A tyrosine on one strand of the target, offering both a flat ring and a hydroxyl, was the landmark of this site. Around it lay neighbouring strands, loops and helices rich in lysine and arginine. The target was a DUF1905 domain-containing protein from Acidobacteriota, possibly a single domain of it, and the binder was a 93-residue minibinder. All structures and all shifts in binding came from computation, and no experiment checked them.

The target sequence was: MRKEFKAKLNGDESRKDASASFTLPFDTRDVFGKAKVPVKVTINGYTWRSTVGNRAGIQYIVVNSDARRGAGVKAGDFVTIALEPDSENREIKIPPPLQKALGAKLSQKLNGLSFTHKKEFIVWYSEAKKEDTRIRRVEKMKQMLSAGKVIS

The starting binder was: DEFYKFTYRVVKRLVRRGLIDEDFLDRYFVYDTALSFKKENGNLSKRQIMKLMIKEFYGEDDDEEYKEFQKNRDKFFDDIESGDYDDDYFFLR

The two are predicted to dock like this:
Amino acid sequence: MRKEFKAKLNGDESRKDASASFTLPFDTRDVFGKAKVPVKVTINGYTWRSTVGNRAGIQYIVVNSDARRGAGVKAGDFVTIALEPDSENREIKIPPPLQKALGAKLSQKLNGLSFTHKKEFIVWYSEAKKEDTRIRRVEKMKQMLSAGKVIS
Amino acid sequence: DEFYKFTYRVVKRLVRRGLIDEDFLDRYFVYDTALSFKKENGNLSKRQIMKLMIKEFYGEDDDEEYKEFQKNRDKFFDDIESGDYDDDYFFLR
């Protein structure tokens, strides 16, 4: 179900690069069946993928810097927004170097975790900038997986 | 600024867990949010301010992932402040 509506982008209008967001004029539980909804957002022909946020009972979507640049918009602008559910599968794959370093048994344990816990481990590994940091993170990860622990 | 760095690490961890969208890790959003909460709550500790900020991000107290997060919230902050495995800086260097 696609929803179109107009909104003013919230944010500090005195700053060219200010963060921007817009509030939803409807409850996603009523329209899309759940509160935390993955969506596709289109403004000025630019489409990106996002998730509906909730702040003090108000549902909103962030218009990140890539989206502001792509849509040619800024805080304070009045825009027409097209919103629709995004049903793409939420899968995250273990990077091959990490899978090799963990071995089959620990890779199976990692694959058996919830999406949230699995993503935490994989992103932690992938964001290491130096090889020695990456090696240390793998060793800690092996200890945690062997003990049945997750990153808290 | 230490408060901004702490805020960035908190948001980054929530994004990594899939608890909030990676759009929240937008540097301008994190910066503006941190300034707003610190300006309104300057007499509170950084953990107290972050607890308020996280409540604002979720807004639904009956969310099971949020409830589990609340049970482990002090350890979450301890891990961030210790820096045991989270050395990354904000992408502005």

That tyrosine was target Y60, and the starting binder had no reliable pose against its protein. Each step made one or two substitutions in the best design so far, the parent, and was compared with it.

We begin with F37Y, which was predicted to improve binding. The substitution added a hydroxyl to a ring in the binder's second helix. A defined pose now emerged, with Y37 just grazing target R55. A more polar ring may have suited the arginine's surroundings, though so light a touch hardly explained the gain. This variant became the parent.

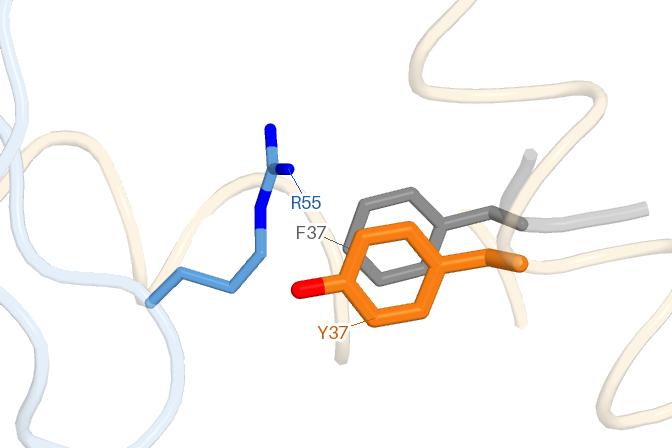
F37Y beside target R55, with the old binder laid onto the new pose; in the close-ups the old side chain is gray, the new one orange and target residues blue. Dashes in these pictures mark polar contacts in a single prediction; the text goes by what most predictions agree on, which may be fewer bonds.

R16K+D63I ranked lower. In the parent, R16 of the first helix had brushed target E120, and D63, in a loop, had brushed target K36. The variant could not be docked with confidence. Lysine kept the positive charge, while isoleucine removed a negative one near a lysine, but either substitution could have been responsible.

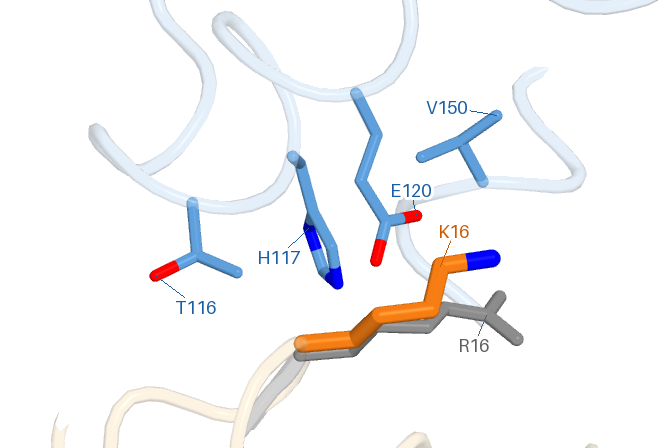
R16K near target T116, H117, E120 and V150, with the variant laid onto the parent's pose.

F29M brought a large predicted loss. F29, in the binder's second helix, had rested against target Y60 and V62, and with methionine there the pose became uncertain. Methionine is hydrophobic too, so this patch probably needed the flat, rigid shape of a ring as well.

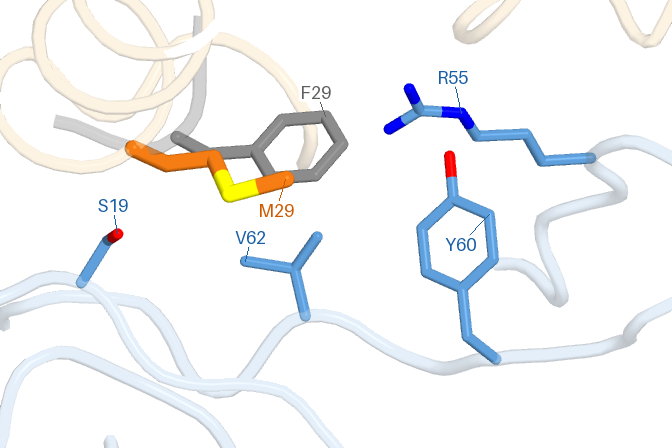
F29M with target S19, R55, Y60 and V62.

V15Q was predicted to be strongly deleterious, and it left no trustworthy pose. V15, in the binder's first helix, had made no lasting contact with the target, so the interface gave no direct explanation. Perhaps a longer, polar side chain disturbed the binder's own packing.

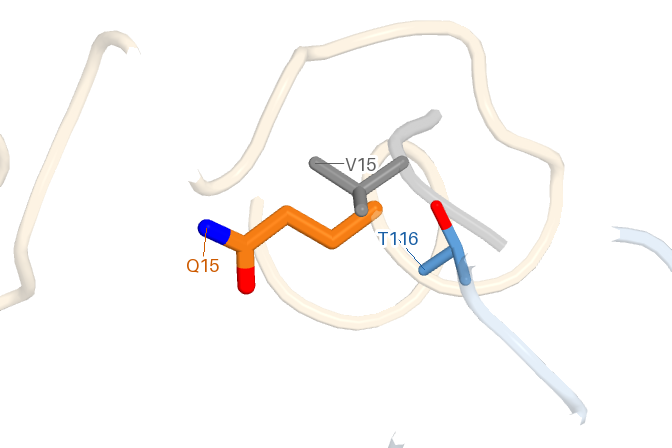
V15Q near target T116, with the variant laid onto the parent's pose.

F57T was predicted to impair binding. The phenylalanine, in the binder's third helix, had only skimmed target K36 and Y60, yet the model could no longer place the binder reliably. Threonine is smaller and less comfortable in a helix, and it may have given this segment too little support.

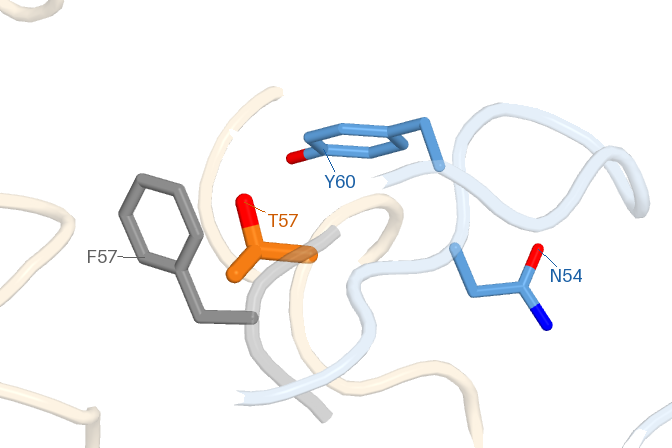
F57T near target N54 and Y60, with the variant laid onto the parent's pose.

At the same position, F57E also ranked below the parent and had no dependable pose. Glutamate suits helices and might have paired with target K36, but no benefit appeared. Both replacements had removed a large hydrophobic ring, which suggested that its bulk mattered more than its faint target contacts implied.

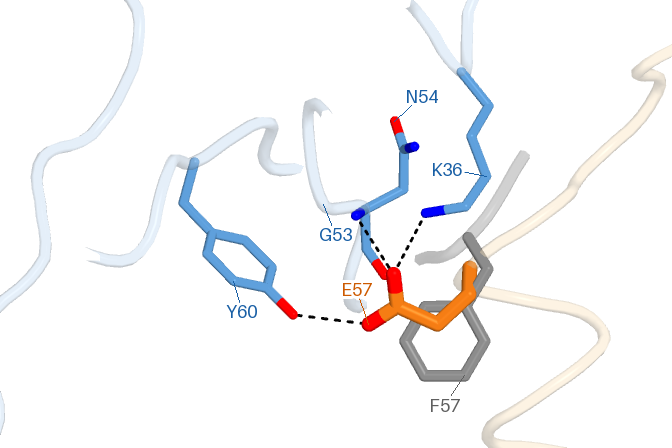
F57E with target K36, G53, N54 and Y60.

For F29H, the prediction was a large loss. Histidine kept a flat ring where the binder had met target Y60 and V62, but a smaller and more polar one, and the pose again became unreliable. Taken with methionine, this suggested that the patch needed a side chain both aromatic and hydrophobic.

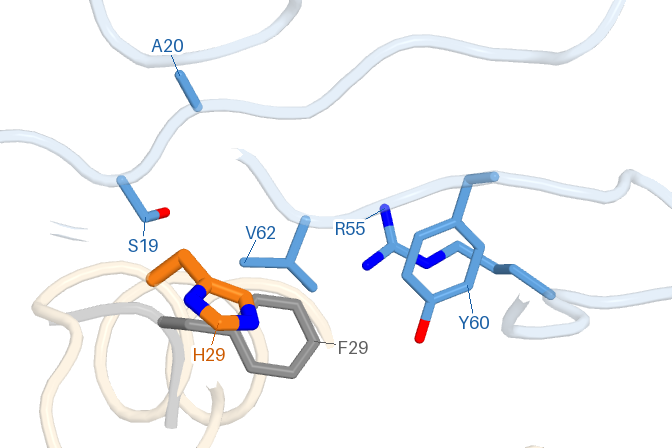
F29H near target S19, A20, R55, Y60 and V62, with the variant laid onto the parent's pose.

Y89L was predicted to be neutral. Neither residue, in the binder's fifth helix, held a steady contact with the target. The pose shifted, so that binder D21 gained a hydrogen bond to target T51 while binder F91 came away from target W124. Those changes may have offset each other, and the parent kept its tyrosine.

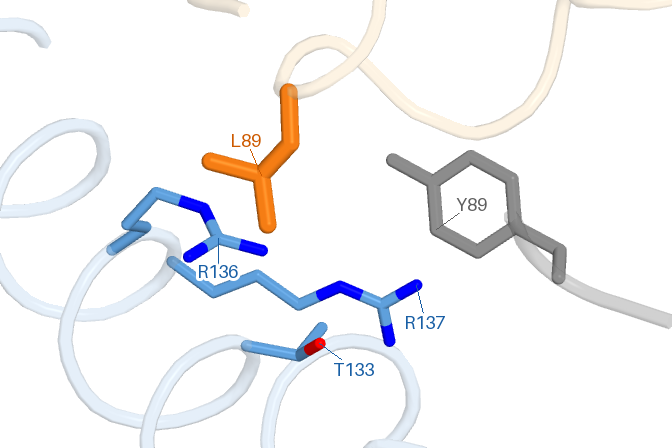
Y89L near target T133, R136 and R137, with the old binder laid onto the new pose.

E56D was predicted to be harmful. From the binder's third helix, E56 had lain against target N54, R55 and Y60, making a salt bridge to R55, a hydrogen bond to Y60 and a backbone-to-backbone hydrogen bond with N54. Aspartate kept only the packing against N54 and R55. It carried the same charge but was one carbon shorter, so reach was the likely problem. Elsewhere, binder D21 took over the hydrogen bonds to target T51 from binder D23, and binder R17 met target E120, without making up the difference.

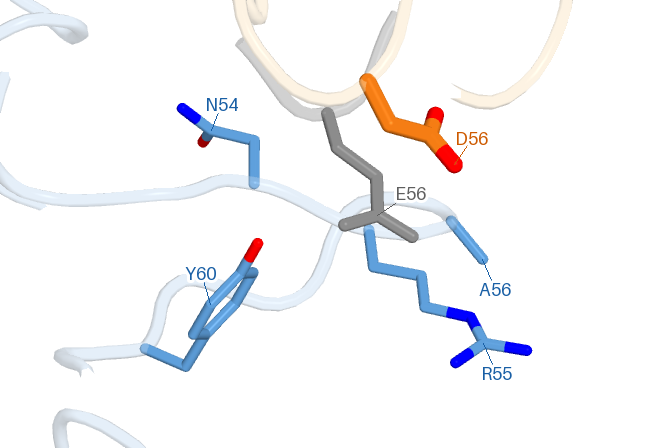
E56D with target N54, R55, A56 and Y60.

R17E+F91Y ranked far lower. R17, in the binder's first helix, had no persistent target contact, while F91, in the fifth, had nestled against target F121, W124 and M144. No convincing pose survived. The charge reversal may have been unwelcome near target E120, or the hydroxyl unwelcome in a hydrophobic patch, but the pair could not be separated.

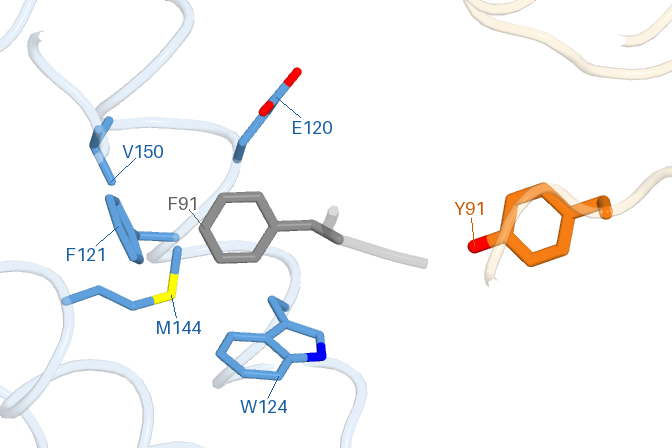
F91Y near target E120, F121, W124, M144 and V150, with the variant laid onto the parent's pose.

A large predicted loss followed E65F. The glutamate, in the binder's fourth helix, had formed a salt bridge with target K36, and the variant had no well-defined pose. A hydrophobic ring could not supply that charge pairing, which plausibly had helped orient the binder.

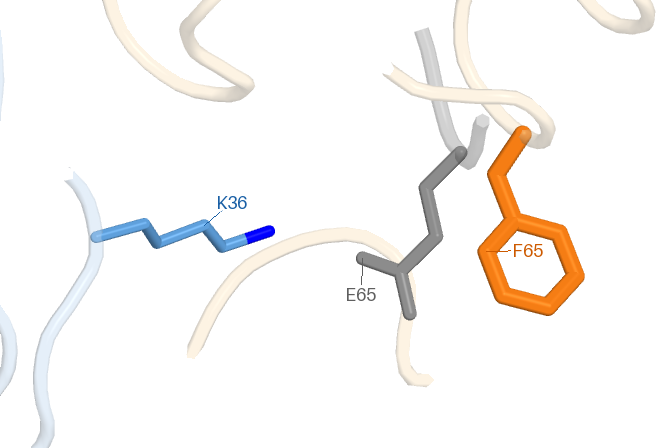
E65F near target K36, with the variant laid onto the parent's pose.

E22D was predicted to be deleterious. E22, in the loop after the binder's first helix, had made a salt bridge to target K119, whereas aspartate found no stable partner. The pose moved: binder R17 paired with target E120 and the backbone of binder L19 bonded to target K36, but binder D21 and D23 lost their hold on target T51. As at position 56, the shorter acid seemed to lack the reach.

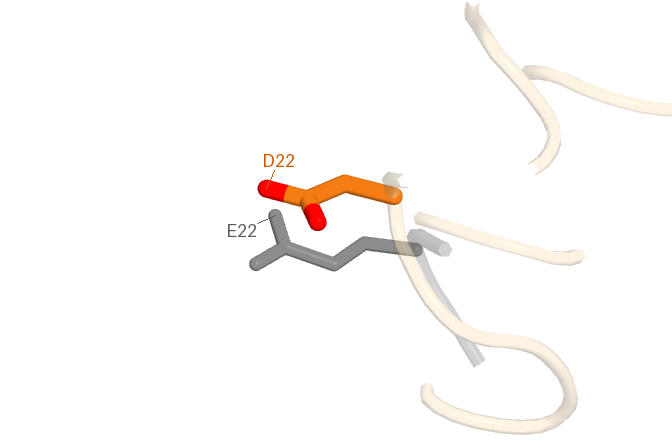
E22D, with the old binder laid onto the new pose and no target residue close enough to be drawn.

F24W+F91K came out as a predicted loss. In the binder loop, tryptophan lay against target G53 and Y60 just as phenylalanine had. Lysine at 91, however, gave up the packing against target F121, W124 and M144. Binder R13 and R17 gained salt bridges to target E120, while binder D23 lost a hydrogen bond to target T51. The vacated hydrophobic patch was a plausible cause, although neither substitution was tested alone.

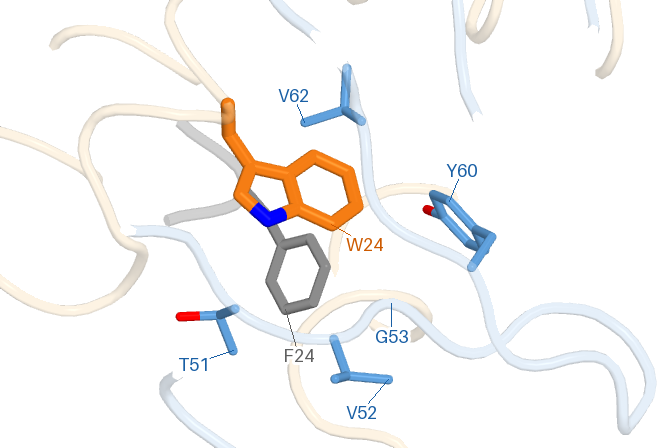
F24W with target T51, V52, G53, Y60 and V62.

Y58R ranked higher. The tyrosine, in the binder's third helix, had made only glancing contact with target K36 and N54, and the arginine formed a hydrogen bond to K36 through its own backbone. Binder F24 now reached target V62 and binder F29 reached target S19, although binder E56 let go of target N54. Since arginine and lysine share a charge, the benefit probably came from a reseated interface and not from side-chain attraction. Y58R joined F37Y in the parent.

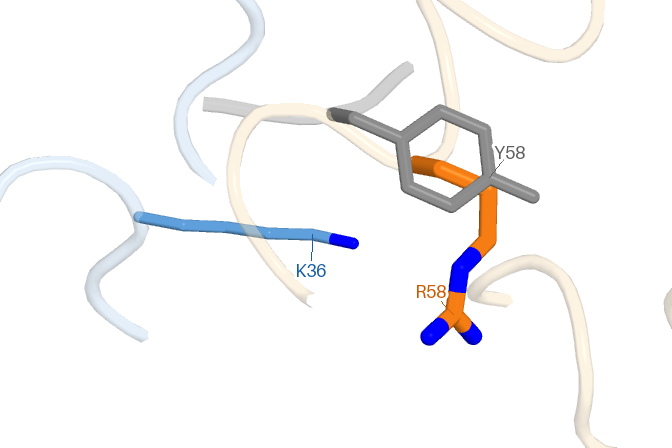
Y58R with target K36.

D23N+G59S was predicted to be beneficial. Both positions lay in binder loops. D23 had hydrogen bonded to target T51 and formed a salt bridge with target R90. Asparagine, which can donate as well as accept hydrogen bonds, bonded instead to target N64 and the backbone of target R49, still resting on target S50. G59 had made no steady contact, whereas serine touched target K36 and bonded to the backbone of target V52.

Meanwhile binder D21 traded its salt bridge with target K36 for one with R90, and binder E56 regained target N54. The links from binder D26 to target S65 and from binder D32 to target R15 were lost. Both new side chains had found partners, so neither could claim the gain alone, and both were kept.

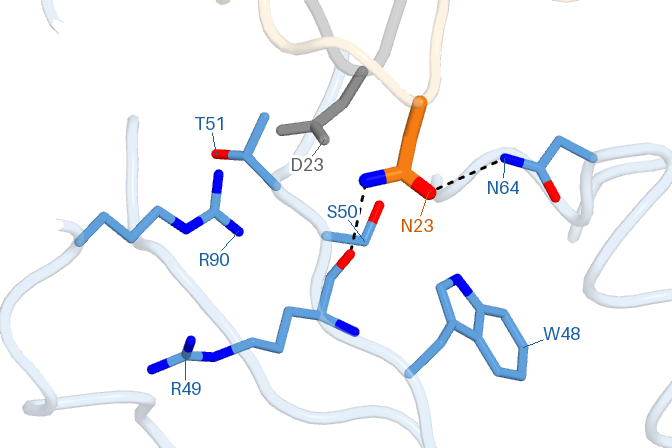
D23N with target W48, R49, S50, T51, N64 and R90.

The best design overall thus carried D23N+F37Y+Y58R+G59S. It ranked far higher than the start and had a confident predicted interface.

Its sequence was: DEFYKFTYRVVKRLVRRGLIDENFLDRYFVYDTALSYKKENGNLSKRQIMKLMIKEFRSEDDDEEYKEFQKNRDKFFDDIESGDYDDDYFFLR

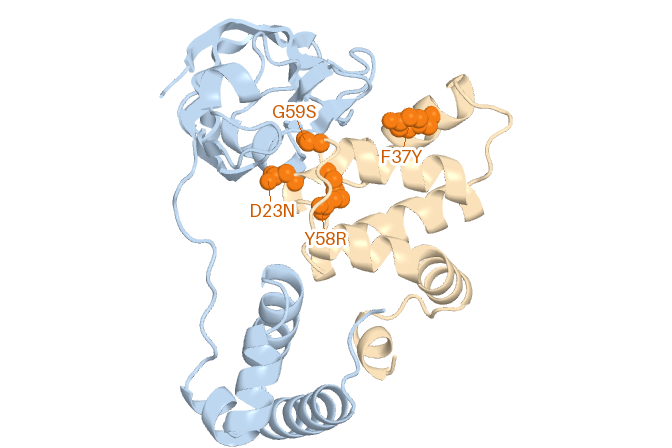
The final complex, with the target pale blue, the binder pale orange and the side chains that differ from the start as orange spheres.

So what did this target want? The predictions favored a hydrophobic aromatic centre, with binder F29 and F24 against target Y60 and V62. Around it they favored acids long enough to reach the target's basic residues, above all E56 for target R55 and E22 for target K119. In the final model, binder D21, D26, E40 and D61 also paired with target R90, R68, R55 and K36, respectively, though these positions were never varied.

The predictions also favored tyrosine at binder 37 beside target R55, and the combination of N23 and S59, neutral polar side chains that bonded to the target's backbone. Arginine at 58 was preferred to tyrosine, despite ending up near the like charge of target K36. At the other edge, binder R16 and R17 made backbone hydrogen bonds to target H117, and binder F90 lay against target I151.

The changes to avoid, by these predictions, were shortening E22 or E56, giving F29 a flexible or polar replacement, making V15 or F57 polar, and trading the charge of E65 for a ring. Those last three positions made no direct contact in the final interface, so even a residue that appeared idle there could not be assumed free to change.